Scientist: How does an antibody grip a surface where acidic side chains sit among exposed hydrophobic ones? That is the problem at this site on a bacterial HicB family antitoxin, from a type II toxin-antitoxin system.

The target is: MERIEIELLAPTVIRMPGRRFPGVVVQGDSLSIIRSEVAEVTTLCAQGEVGEALESAQYLLAKLDEILGYYEDVLAGHGIDRPY

The starting antibody Fv is: VH: QVQLVESGGGVVRPGRSLRLSCAASGFTFRKRGMNWVRQAPGKGLEWVAYILPYGVGQYYRDSVKGRFTISRDDSKNTLYLQMNSLRTEDTAVYYCARSPEESFRSGDDLYYMDVWGLGTTVTVSS VL: DIVMTQSPLSLSVTPGEPASISCRSSQSVNYGGLINKLDWYLQKPGHSPQLLIYLASNRFSGVPDRFSGSGSGTEYTLKISRVEAEDVGVYYCMQSLEFPLTFGQGTKLEIK

Predicted structure:
């Protein structure tokens, strides 16, 4: 088993060895839920349900904004400028 | 207007099966994790099982693993608990309970239960 | 499994007086040094449980402000600043850090 040291800045926000900016860790079950939400958007588009597809996409965008918002707050708390 | 209604309870002998249902209304069911929690007569609360939004995964207490199956039909807004090989110690009121929507802000899964049904009674006796 | 231990198991309180219920976990239920995965429920006589406090200190919608939660790590407290007759029931703490989700034994609150 190979052992490496990572920098833990906060829950789900880490810096891998040699990386310039911290990354975000997404648990596998959470990633599966995100995938399912994207699949919902694609299904609604295929069915021609434009209004419902937009609402579904906006919901997904809001969830991604939550991840980035937390990431940004953690970086600010550690005095790290955003990489974007 | 958010509502959870359980059904399917009854009196059965040990070794038999029952299927519990929980009808959900007033919220977007597919986007919520759902739980079964039971309470034996005169006893405290005991978590039984949880199913993720969209049904992408399930978790069970050890004492029911292999005997109980939690499932959901998101098209019917219905949660299920299939209970096989029932034992007298499974006798309880069974509640379905809703967890909050997934939050990715902290990478944090939320499993507290903000809405509960009225319960359905399962009695397993000889 | 994380074992949740409540004390006291039974509590008799004069109306208008404060009450305090403790919950101890067999290991920390703090997620990442930031979030305490400890929730409180009330089951009134003849009713389903209802959420009171989530994540140690957040009052759920509609819960009176006389209820407050505090604590961290392995020790948590639910306080009722002035007990009212409608507060009668059994109080449960629950850890929501990891499966299986586990409840304390319950604390029965009665009016003297």
């Amino acid at each position: 088993m190979e052992r490496i040291e990572i920098e833990l800045l906060a829950p789900t926000v880490i810096r891998m060895p040699g990386r310039r900016f911290p990354g975000v860790v997404v648990q596998g079950d959470s990633l599966s839920i995100i995938r399912s939400e994207v699949a919902e958007v694609t299904t609604l588009c295929a069915q021609g349900e434009v209004g419902e597809a937009l609402e579904s996409a906006q919901y997904l965008l809001a969830k991604l904004d939550e991840i980035l918002g937390y990431y940004e707050d953690v970086l600010a708390g550690h005095g790290i400028d955003r990489p974007y | 207007q958010v509502q959870l209604v359980e059904s399917g309870g009854g009196v059965v002998r040990p070794g038999r099966s029952l299927r519990l249902s929980c009808a959900a209304s007033g919220f977007t069911f597919r986007k919520r994790g759902m739980n079964w929690v039971r309470q034996a007569p005169g006893k405290g609360l005991e978590w039984v099982a949880y199913i993720l939004p969209y049904g992408v995964g399930q978790y069970y207490r050890d004492s029911v693993k292999g005997r109980f199956t939690i499932s959901r039909d998101d098209s019917k807004n219905t949660l299920y608990l299939q209970m096989n090989s029932l034992r007298t110690e499974d006798t309880a009121v069974y509640y379905c309970a809703r967890s909050p929507e997934e939050s990715f802000r902290s990478g944090d899964d939320l499993y507290y239960m903000d809405v509960w049904g009225l319960g359905t009674t399962v009695t397993v006796s000889s | 499994d994380i074992v949740m231990t409540q004390s006291p198991l039974s509590l008799s309180v004069t109306p208008g007086e404060p009450a305090s219920i403790s919950c101890r976990s067999s290991q920390s239920v703090n997620y990442g040094g930031l979030i305490n995965k400890l929730d409180w429920y009330l089951q009134k006589p003849g009713h389903s449980p209802q959420l009171l406090i989530y994540l140690a200190s957040n009052r759920f919608s509609g819960v009176p402000d006389r209820f407050s939660g505090s604590g961290s790590g392995t020790e948590y407290t639910l306080k009722i600043s002035r007990v009212e007759a409608e507060d009668v029931g059994v109080y449960y703490c629950m850890q929501s850090l990891e499966f299986p989700l586990t409840f304390g034994q319950g604390t029965k609150l009665e009016i003297k």

Colleague: The structures and binding effects are all computed, and none has been tested experimentally. Numbering is sequential along each chain, with no antibody scheme. The heavy chain mostly faces the target's helices, while light-chain CDR-L1 meets a loop at target P11.

Scientist: Does heavy-chain R105->Y/Y111->L make this a weaker binder?

Colleague: Yes, it is predicted to be weaker. In the start, heavy-chain R105 lies against target E66 and Y70 and pairs with D73, while heavy-chain Y111 grazes target D29. The mutant cannot be placed reliably, so its contacts offer no explanation.

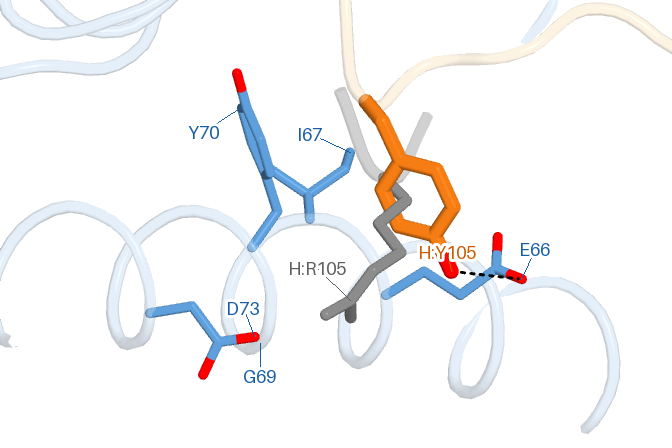
Heavy-chain R105->Y near target E66, Y70 and D73, with the old side chain gray, the new one orange and target residues blue. The close-ups each come from a single predicted structure, whose polar contacts are dashed; the discussion ignores those that don't recur across predictions.

Scientist: Does heavy-chain K31->H/light-chain G32->L enhance binding?

Colleague: Yes, predicted binding improves greatly, and this becomes the current lead. Heavy-chain H31 rests on target Y59 as the lysine does. Light-chain G32 only brushes target P11, whereas leucine covers both L8 and P11. That added hydrophobic contact is a plausible cause, though neither substitution is tested alone.

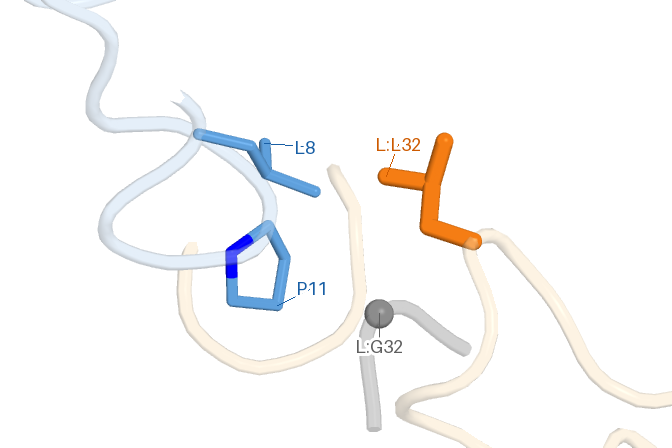
Light-chain G32->L beside target L8 and P11.

Scientist: Does heavy-chain E101->D/D108->N/light-chain Y31->F compromise binding relative to the current lead?

Colleague: Yes, in the prediction it does. Heavy-chain D101 keeps the hydrogen bond to target Y59 and adds a salt bridge to K63. However, heavy-chain N108 loses the aspartate's hydrogen bond to target S30, and light-chain F31 loses a faint touch on target Q27. Those losses may outweigh the new bridge.

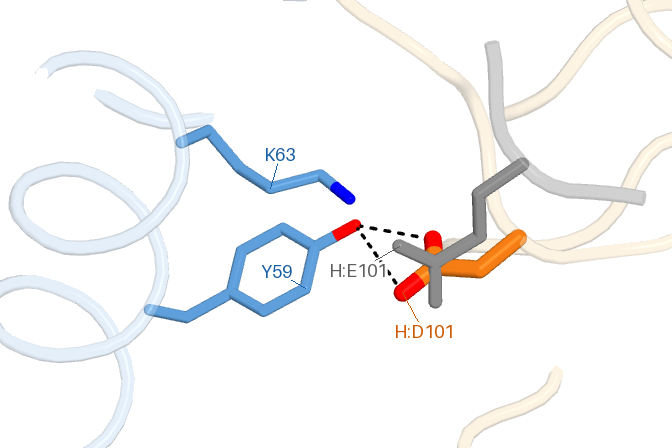
Heavy-chain E101->D with target Y59 and K63.

Scientist: Does heavy-chain Y54->F weaken the binder?

Colleague: Yes, modelled binding is weaker. Either ring in CDR-H2 sits on target I33, S36 and E37, so removing the hydroxyl may act indirectly. Heavy-chain R30 switches its salt bridge from target E40 to E37, and the light chain loses contacts with target L8 and A10.

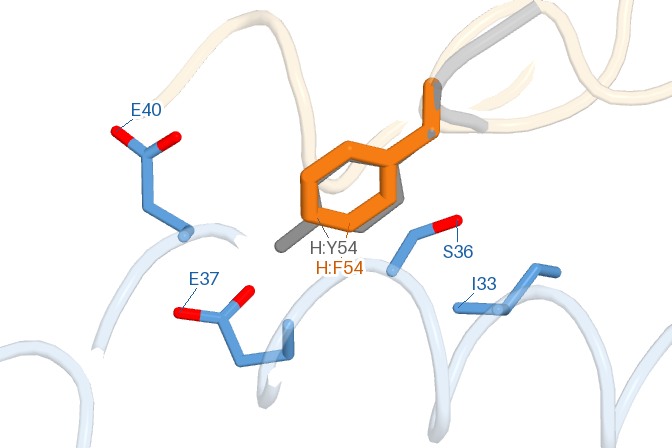
Heavy-chain Y54->F with target I33, S36, E37 and E40.

Scientist: Does heavy-chain V56->L/light-chain L34->Y improve binding?

Colleague: No, it reduces predicted binding. Heavy-chain L56 adds target I33 to the valine's contact with S32. Light-chain Y34 keeps target A10 and P11, reaches L8 and hydrogen-bonds to the L9 backbone. But light-chain L32 loses target L8 and heavy-chain E101 loses its hydrogen bond to target Y59, so the gains may come at other residues' expense.

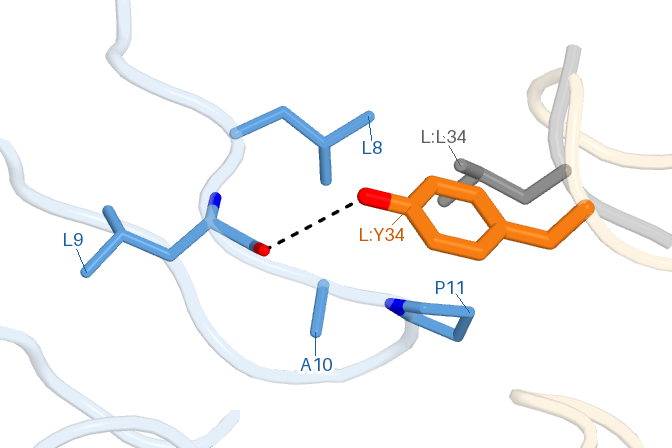
Light-chain L34->Y along target L8, L9, A10 and P11.

Scientist: Does heavy-chain V56->I/R105->T/light-chain I35->P compromise binding?

Colleague: Yes, severely, according to the prediction. Heavy-chain I56 gains target I33, but heavy-chain T105 lacks the arginine's salt bridge to target D73, and light-chain P35 gives up the isoleucine's contact with target P11. The antibody also shifts on the target. Proline may distort CDR-L1, though the blame cannot be divided.

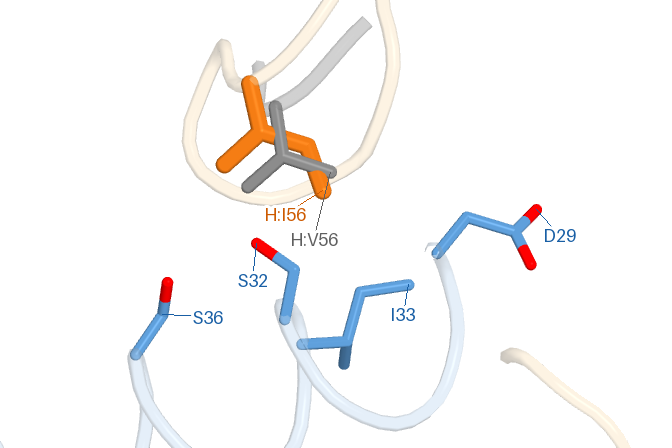
Heavy-chain V56->I near target D29, S32, I33 and S36.

Scientist: Does light-chain L34->Y alone make a weaker binder?

Colleague: Yes, it is expected to bind more weakly. Leucine touches target A10 and P11, while tyrosine here holds only P11, and light-chain L32 again loses target L8. Both mutants with this tyrosine suggest that the larger ring interferes with its neighbor.

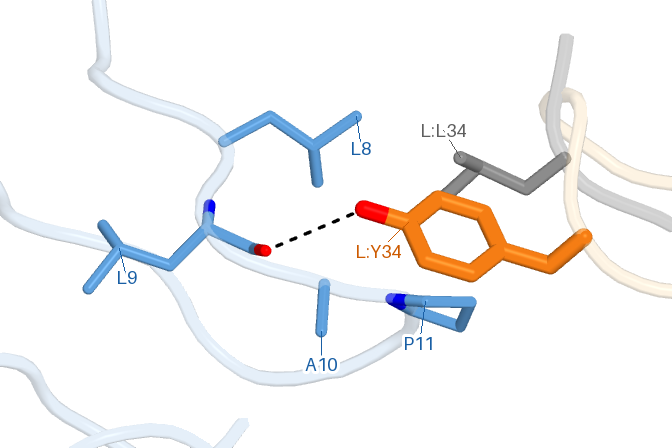
Light-chain L34->Y beside target L8, A10 and P11.

Scientist: Does heavy-chain L52->A/Y54->F/E102->Y enhance binding?

Colleague: No, computed binding falls. Alanine loses the leucine's glancing contacts with target D29 and I33, while phenylalanine preserves the ring packing. Heavy-chain Y102 trades a hydrogen bond to target S30 for packing and a backbone hydrogen bond with K63. Since heavy-chain Y54->F is unfavorable alone in this lead, the other two are hard to judge.

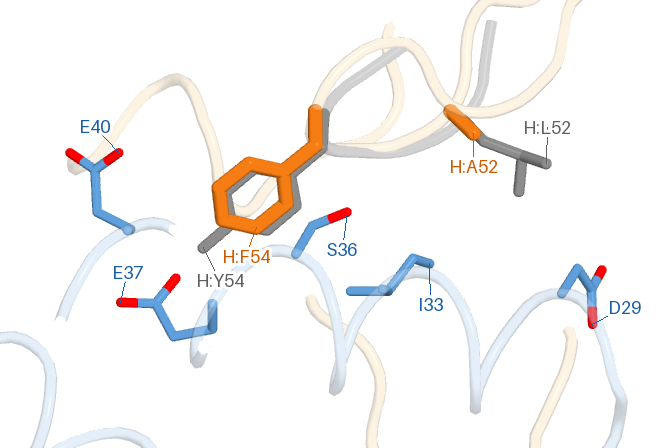
Heavy-chain L52->A/Y54->F near target D29, I33, S36 and E37.

Scientist: Does heavy-chain D109->L compromise binding?

Colleague: No, it is a predicted improvement and joins the current lead. The aspartate in CDR-H3 puts a negative charge close to target D29, whereas leucine packs against that residue. Relief of repulsion is the likely benefit, and heavy-chain F104 also gains contact with target V24.

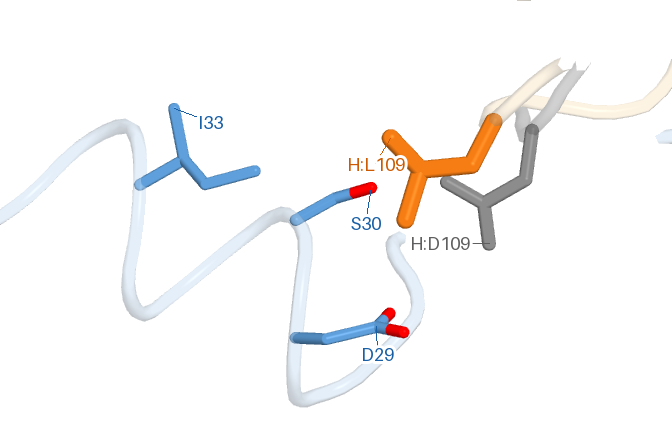
Heavy-chain D109->L with target D29, S30 and I33.

Scientist: Does heavy-chain Y54->F/S103->D weaken binding?

Colleague: No, predicted binding is essentially unchanged, so the current lead stays. The ring still covers target I33, S36 and E37, and aspartate loses the serine's marginal contact with target E66. The contacts do not explain why phenylalanine is tolerated in this setting.

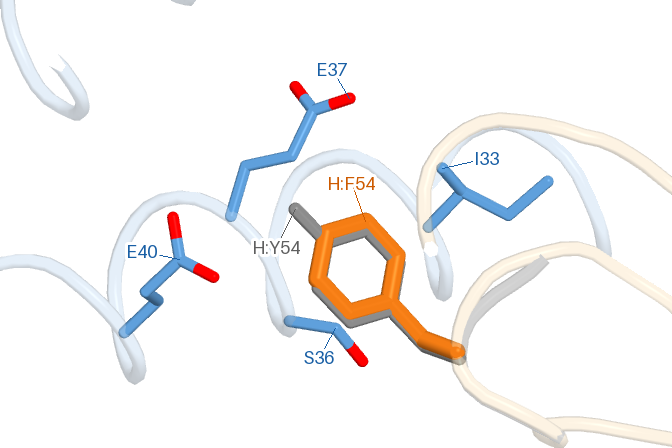
Heavy-chain Y54->F beside target I33, S36, E37 and E40.

Scientist: Does heavy-chain S106->Y enhance binding?

Colleague: No, modelled binding is about the same, and the mutant is set aside. Serine has no steady partner in the current lead, and tyrosine merely skims target P11. Elsewhere, heavy-chain L109 gains target I33 while heavy-chain R105 loses its bridge to target D73, changes that may offset each other.

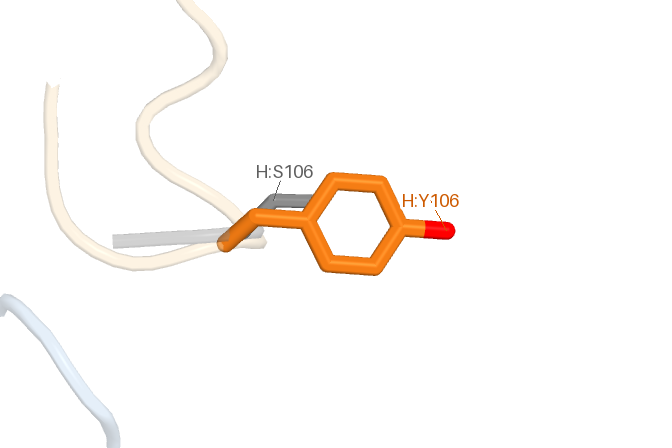
Heavy-chain S106->Y, with no target residue close enough to draw.

Scientist: Does heavy-chain R32->Y/S106->Y/D108->G compromise binding?

Colleague: No, predicted binding improves, and all three enter the current lead. Heavy-chain position 32 has no stable target contact either way, and heavy-chain Y106 again skims target P11. Glycine gives up the aspartate's hydrogen bonds to target S30 and the Q27 backbone, while heavy-chain L52 settles on target D29. With heavy-chain S106->Y neutral alone, the other substitutions probably matter, perhaps through loop shape, but the contacts leave that open.

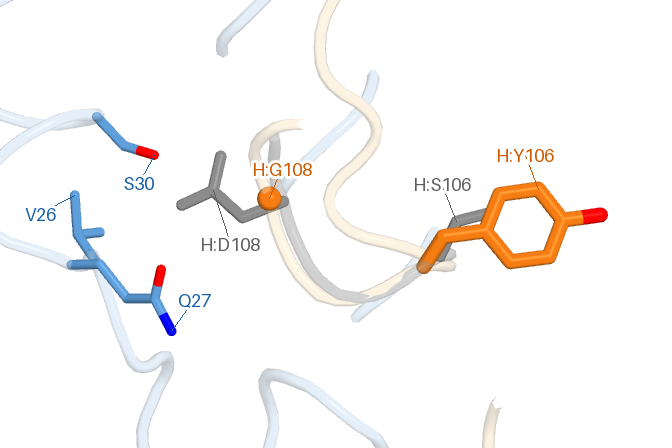
Heavy-chain S106->Y/D108->G with target V26, Q27 and S30.

Scientist: Does heavy-chain V56->L/E101->V make a weaker binder?

Colleague: No, expected binding hardly changes, and neither is kept. Leucine reaches target I33 as well as S32, while heavy-chain V101 only brushes target Y59, where glutamate makes a hydrogen bond. The effects may cancel, or both may be small.

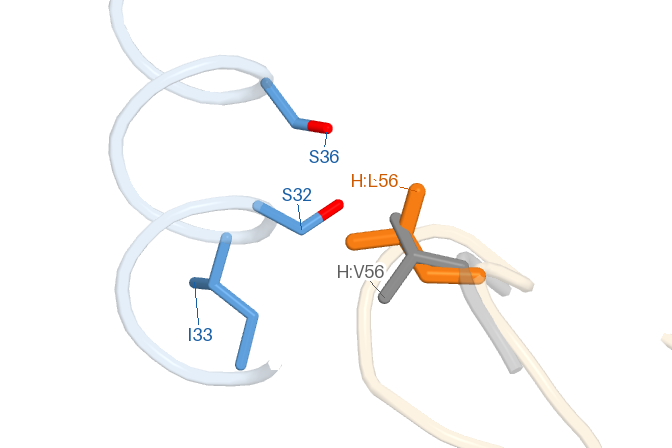
Heavy-chain V56->L near target S32, I33 and S36.

Scientist: Does light-chain L32->W strengthen binding?

Colleague: No, predicted binding stays level, so leucine remains. Tryptophan retains target L8 and P11 and extends to T12, I14 and V25, but light-chain L34 loses target L8 and A10. The two light-chain residues appear to compete for room on this patch.

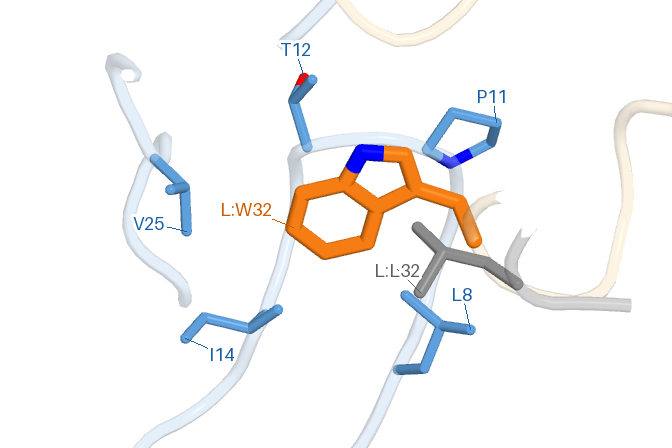
Light-chain L32->W among target L8, P11, T12, I14 and V25.

Scientist: Does heavy-chain G108->K compromise binding relative to the current lead?

Colleague: Yes, the predicted loss is large. Glycine sits just within reach of target T12 and S30, and the lysine mutant has no dependable binding arrangement. A long, charged side chain may not fit there, or the loop may benefit from glycine's flexibility.

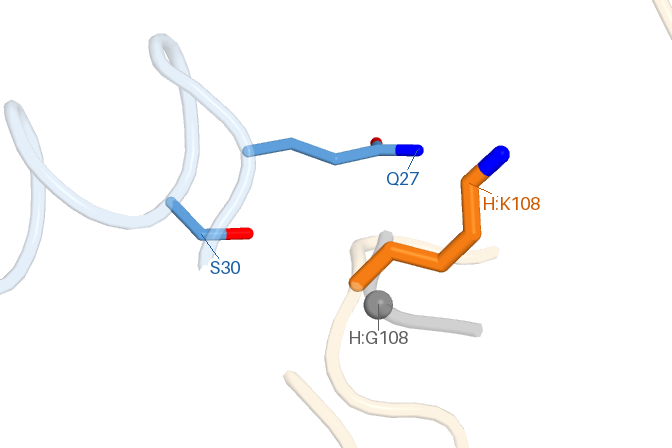
Heavy-chain G108->K laid onto the earlier design's pose, near target Q27 and S30.

Scientist: Does heavy-chain L109->H/Y111->R weaken the binder?

Colleague: Yes, it is computed to be weaker. Arginine forms a salt bridge with target D29, which tyrosine only grazes. Histidine, however, abandons the leucine's packing on target D29 and I33 and scarcely reaches Q27. The new charge pair apparently does not make up for that loss.

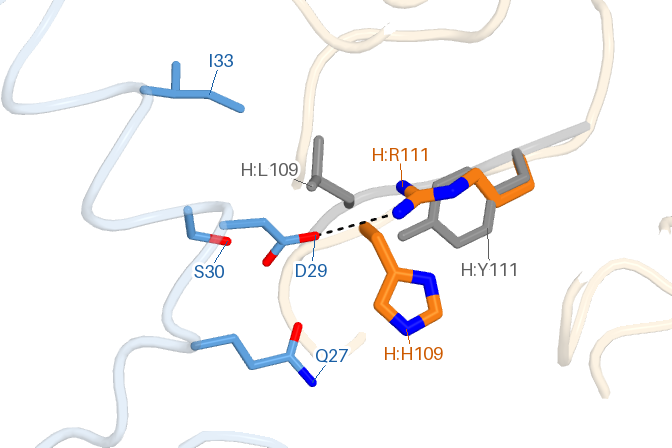
Heavy-chain L109->H/Y111->R with target Q27, D29, S30 and I33.

Scientist: Does heavy-chain Y111->K/light-chain L34->E enhance binding?

Colleague: No, it lowers predicted binding. Lysine loses the tyrosine's slight touch on target D29 and finds no partner. Glutamate keeps target P11 but loses L8 and A10, plausibly because a charge suits that nonpolar patch poorly. Heavy-chain L109 also comes away from target D29 and I33, so either substitution could contribute.

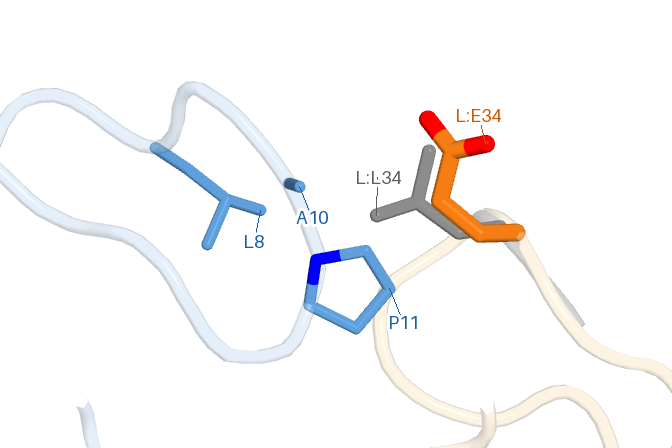
Light-chain L34->E beside target L8, A10 and P11.

Scientist: Does heavy-chain R105->Y/G107->L compromise binding?

Colleague: Yes, modelled binding is far weaker. Tyrosine keeps the arginine's contact with target Y70 and adds hydrogen bonds to D73 and the G69 and Y70 backbone. Leucine presses on target P11, where glycine lightly meets P11, T12 and Q27. Meanwhile, heavy-chain F104 loses its backbone hydrogen bond to target T12 and its packing on V26, suggesting that the substitutions unseat this part of CDR-H3.

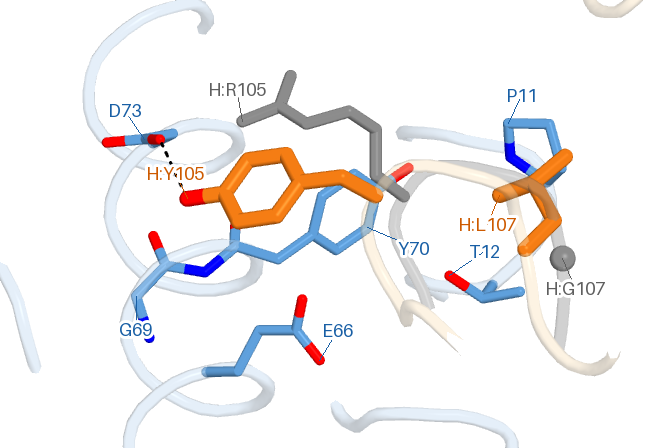
Heavy-chain R105->Y/G107->L with target P11, T12, G69, Y70 and D73.

Scientist: Which design ranks best overall?

Colleague: The one carrying heavy-chain K31->H/R32->Y/S106->Y/D108->G/D109->L/light-chain G32->L. It is predicted to bind far better than the start, with a confidently modelled interface.

Its sequence is: VH: QVQLVESGGGVVRPGRSLRLSCAASGFTFRHYGMNWVRQAPGKGLEWVAYILPYGVGQYYRDSVKGRFTISRDDSKNTLYLQMNSLRTEDTAVYYCARSPEESFRYGGLLYYMDVWGLGTTVTVSS VL: DIVMTQSPLSLSVTPGEPASISCRSSQSVNYLGLINKLDWYLQKPGHSPQLLIYLASNRFSGVPDRFSGSGSGTEYTLKISRVEAEDVGVYYCMQSLEFPLTFGQGTKLEIK

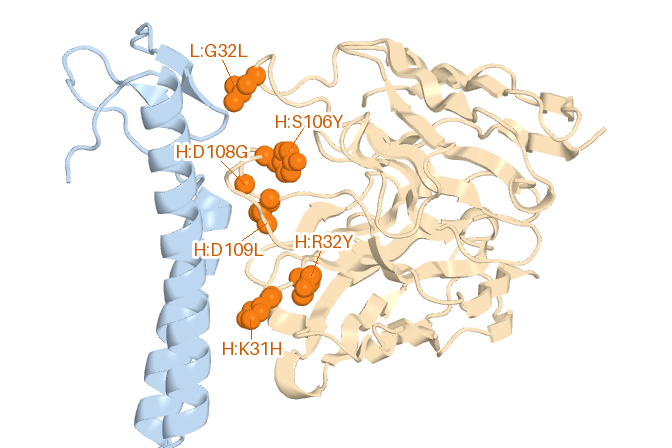
The whole final complex, with the target pale blue, the binder pale orange and side chains that differ from the start as orange spheres.

Scientist: What does this target want from a binder?

Colleague: The predictions favor aliphatic side chains over target L8, A10 and P11, supplied by light-chain L32, L34 and I35. They also favor leucine at heavy-chain 109, against target D29 and I33, and heavy-chain F104 seated on target T12, V26 and I67. Glycines at heavy-chain 107 and 108 appear to suit that loop.

Along the helices, the favored design places heavy-chain Y54 over target I33, S36 and E37, heavy-chain H31 on target Y59 and heavy-chain R105 on target Y70. Opposite charges pair heavy-chain R30 with target E40 and heavy-chain E102 with target K63.

The predictions argue against an acid facing target D29, lysine at heavy-chain 108 and tyrosine at light-chain 34. Combined mutants cast less certain doubt on replacing heavy-chain R105, enlarging heavy-chain G107, or putting a charge at light-chain 34 or proline at light-chain 35. Extra contacts seem worth having mainly when they leave the neighboring packing in place.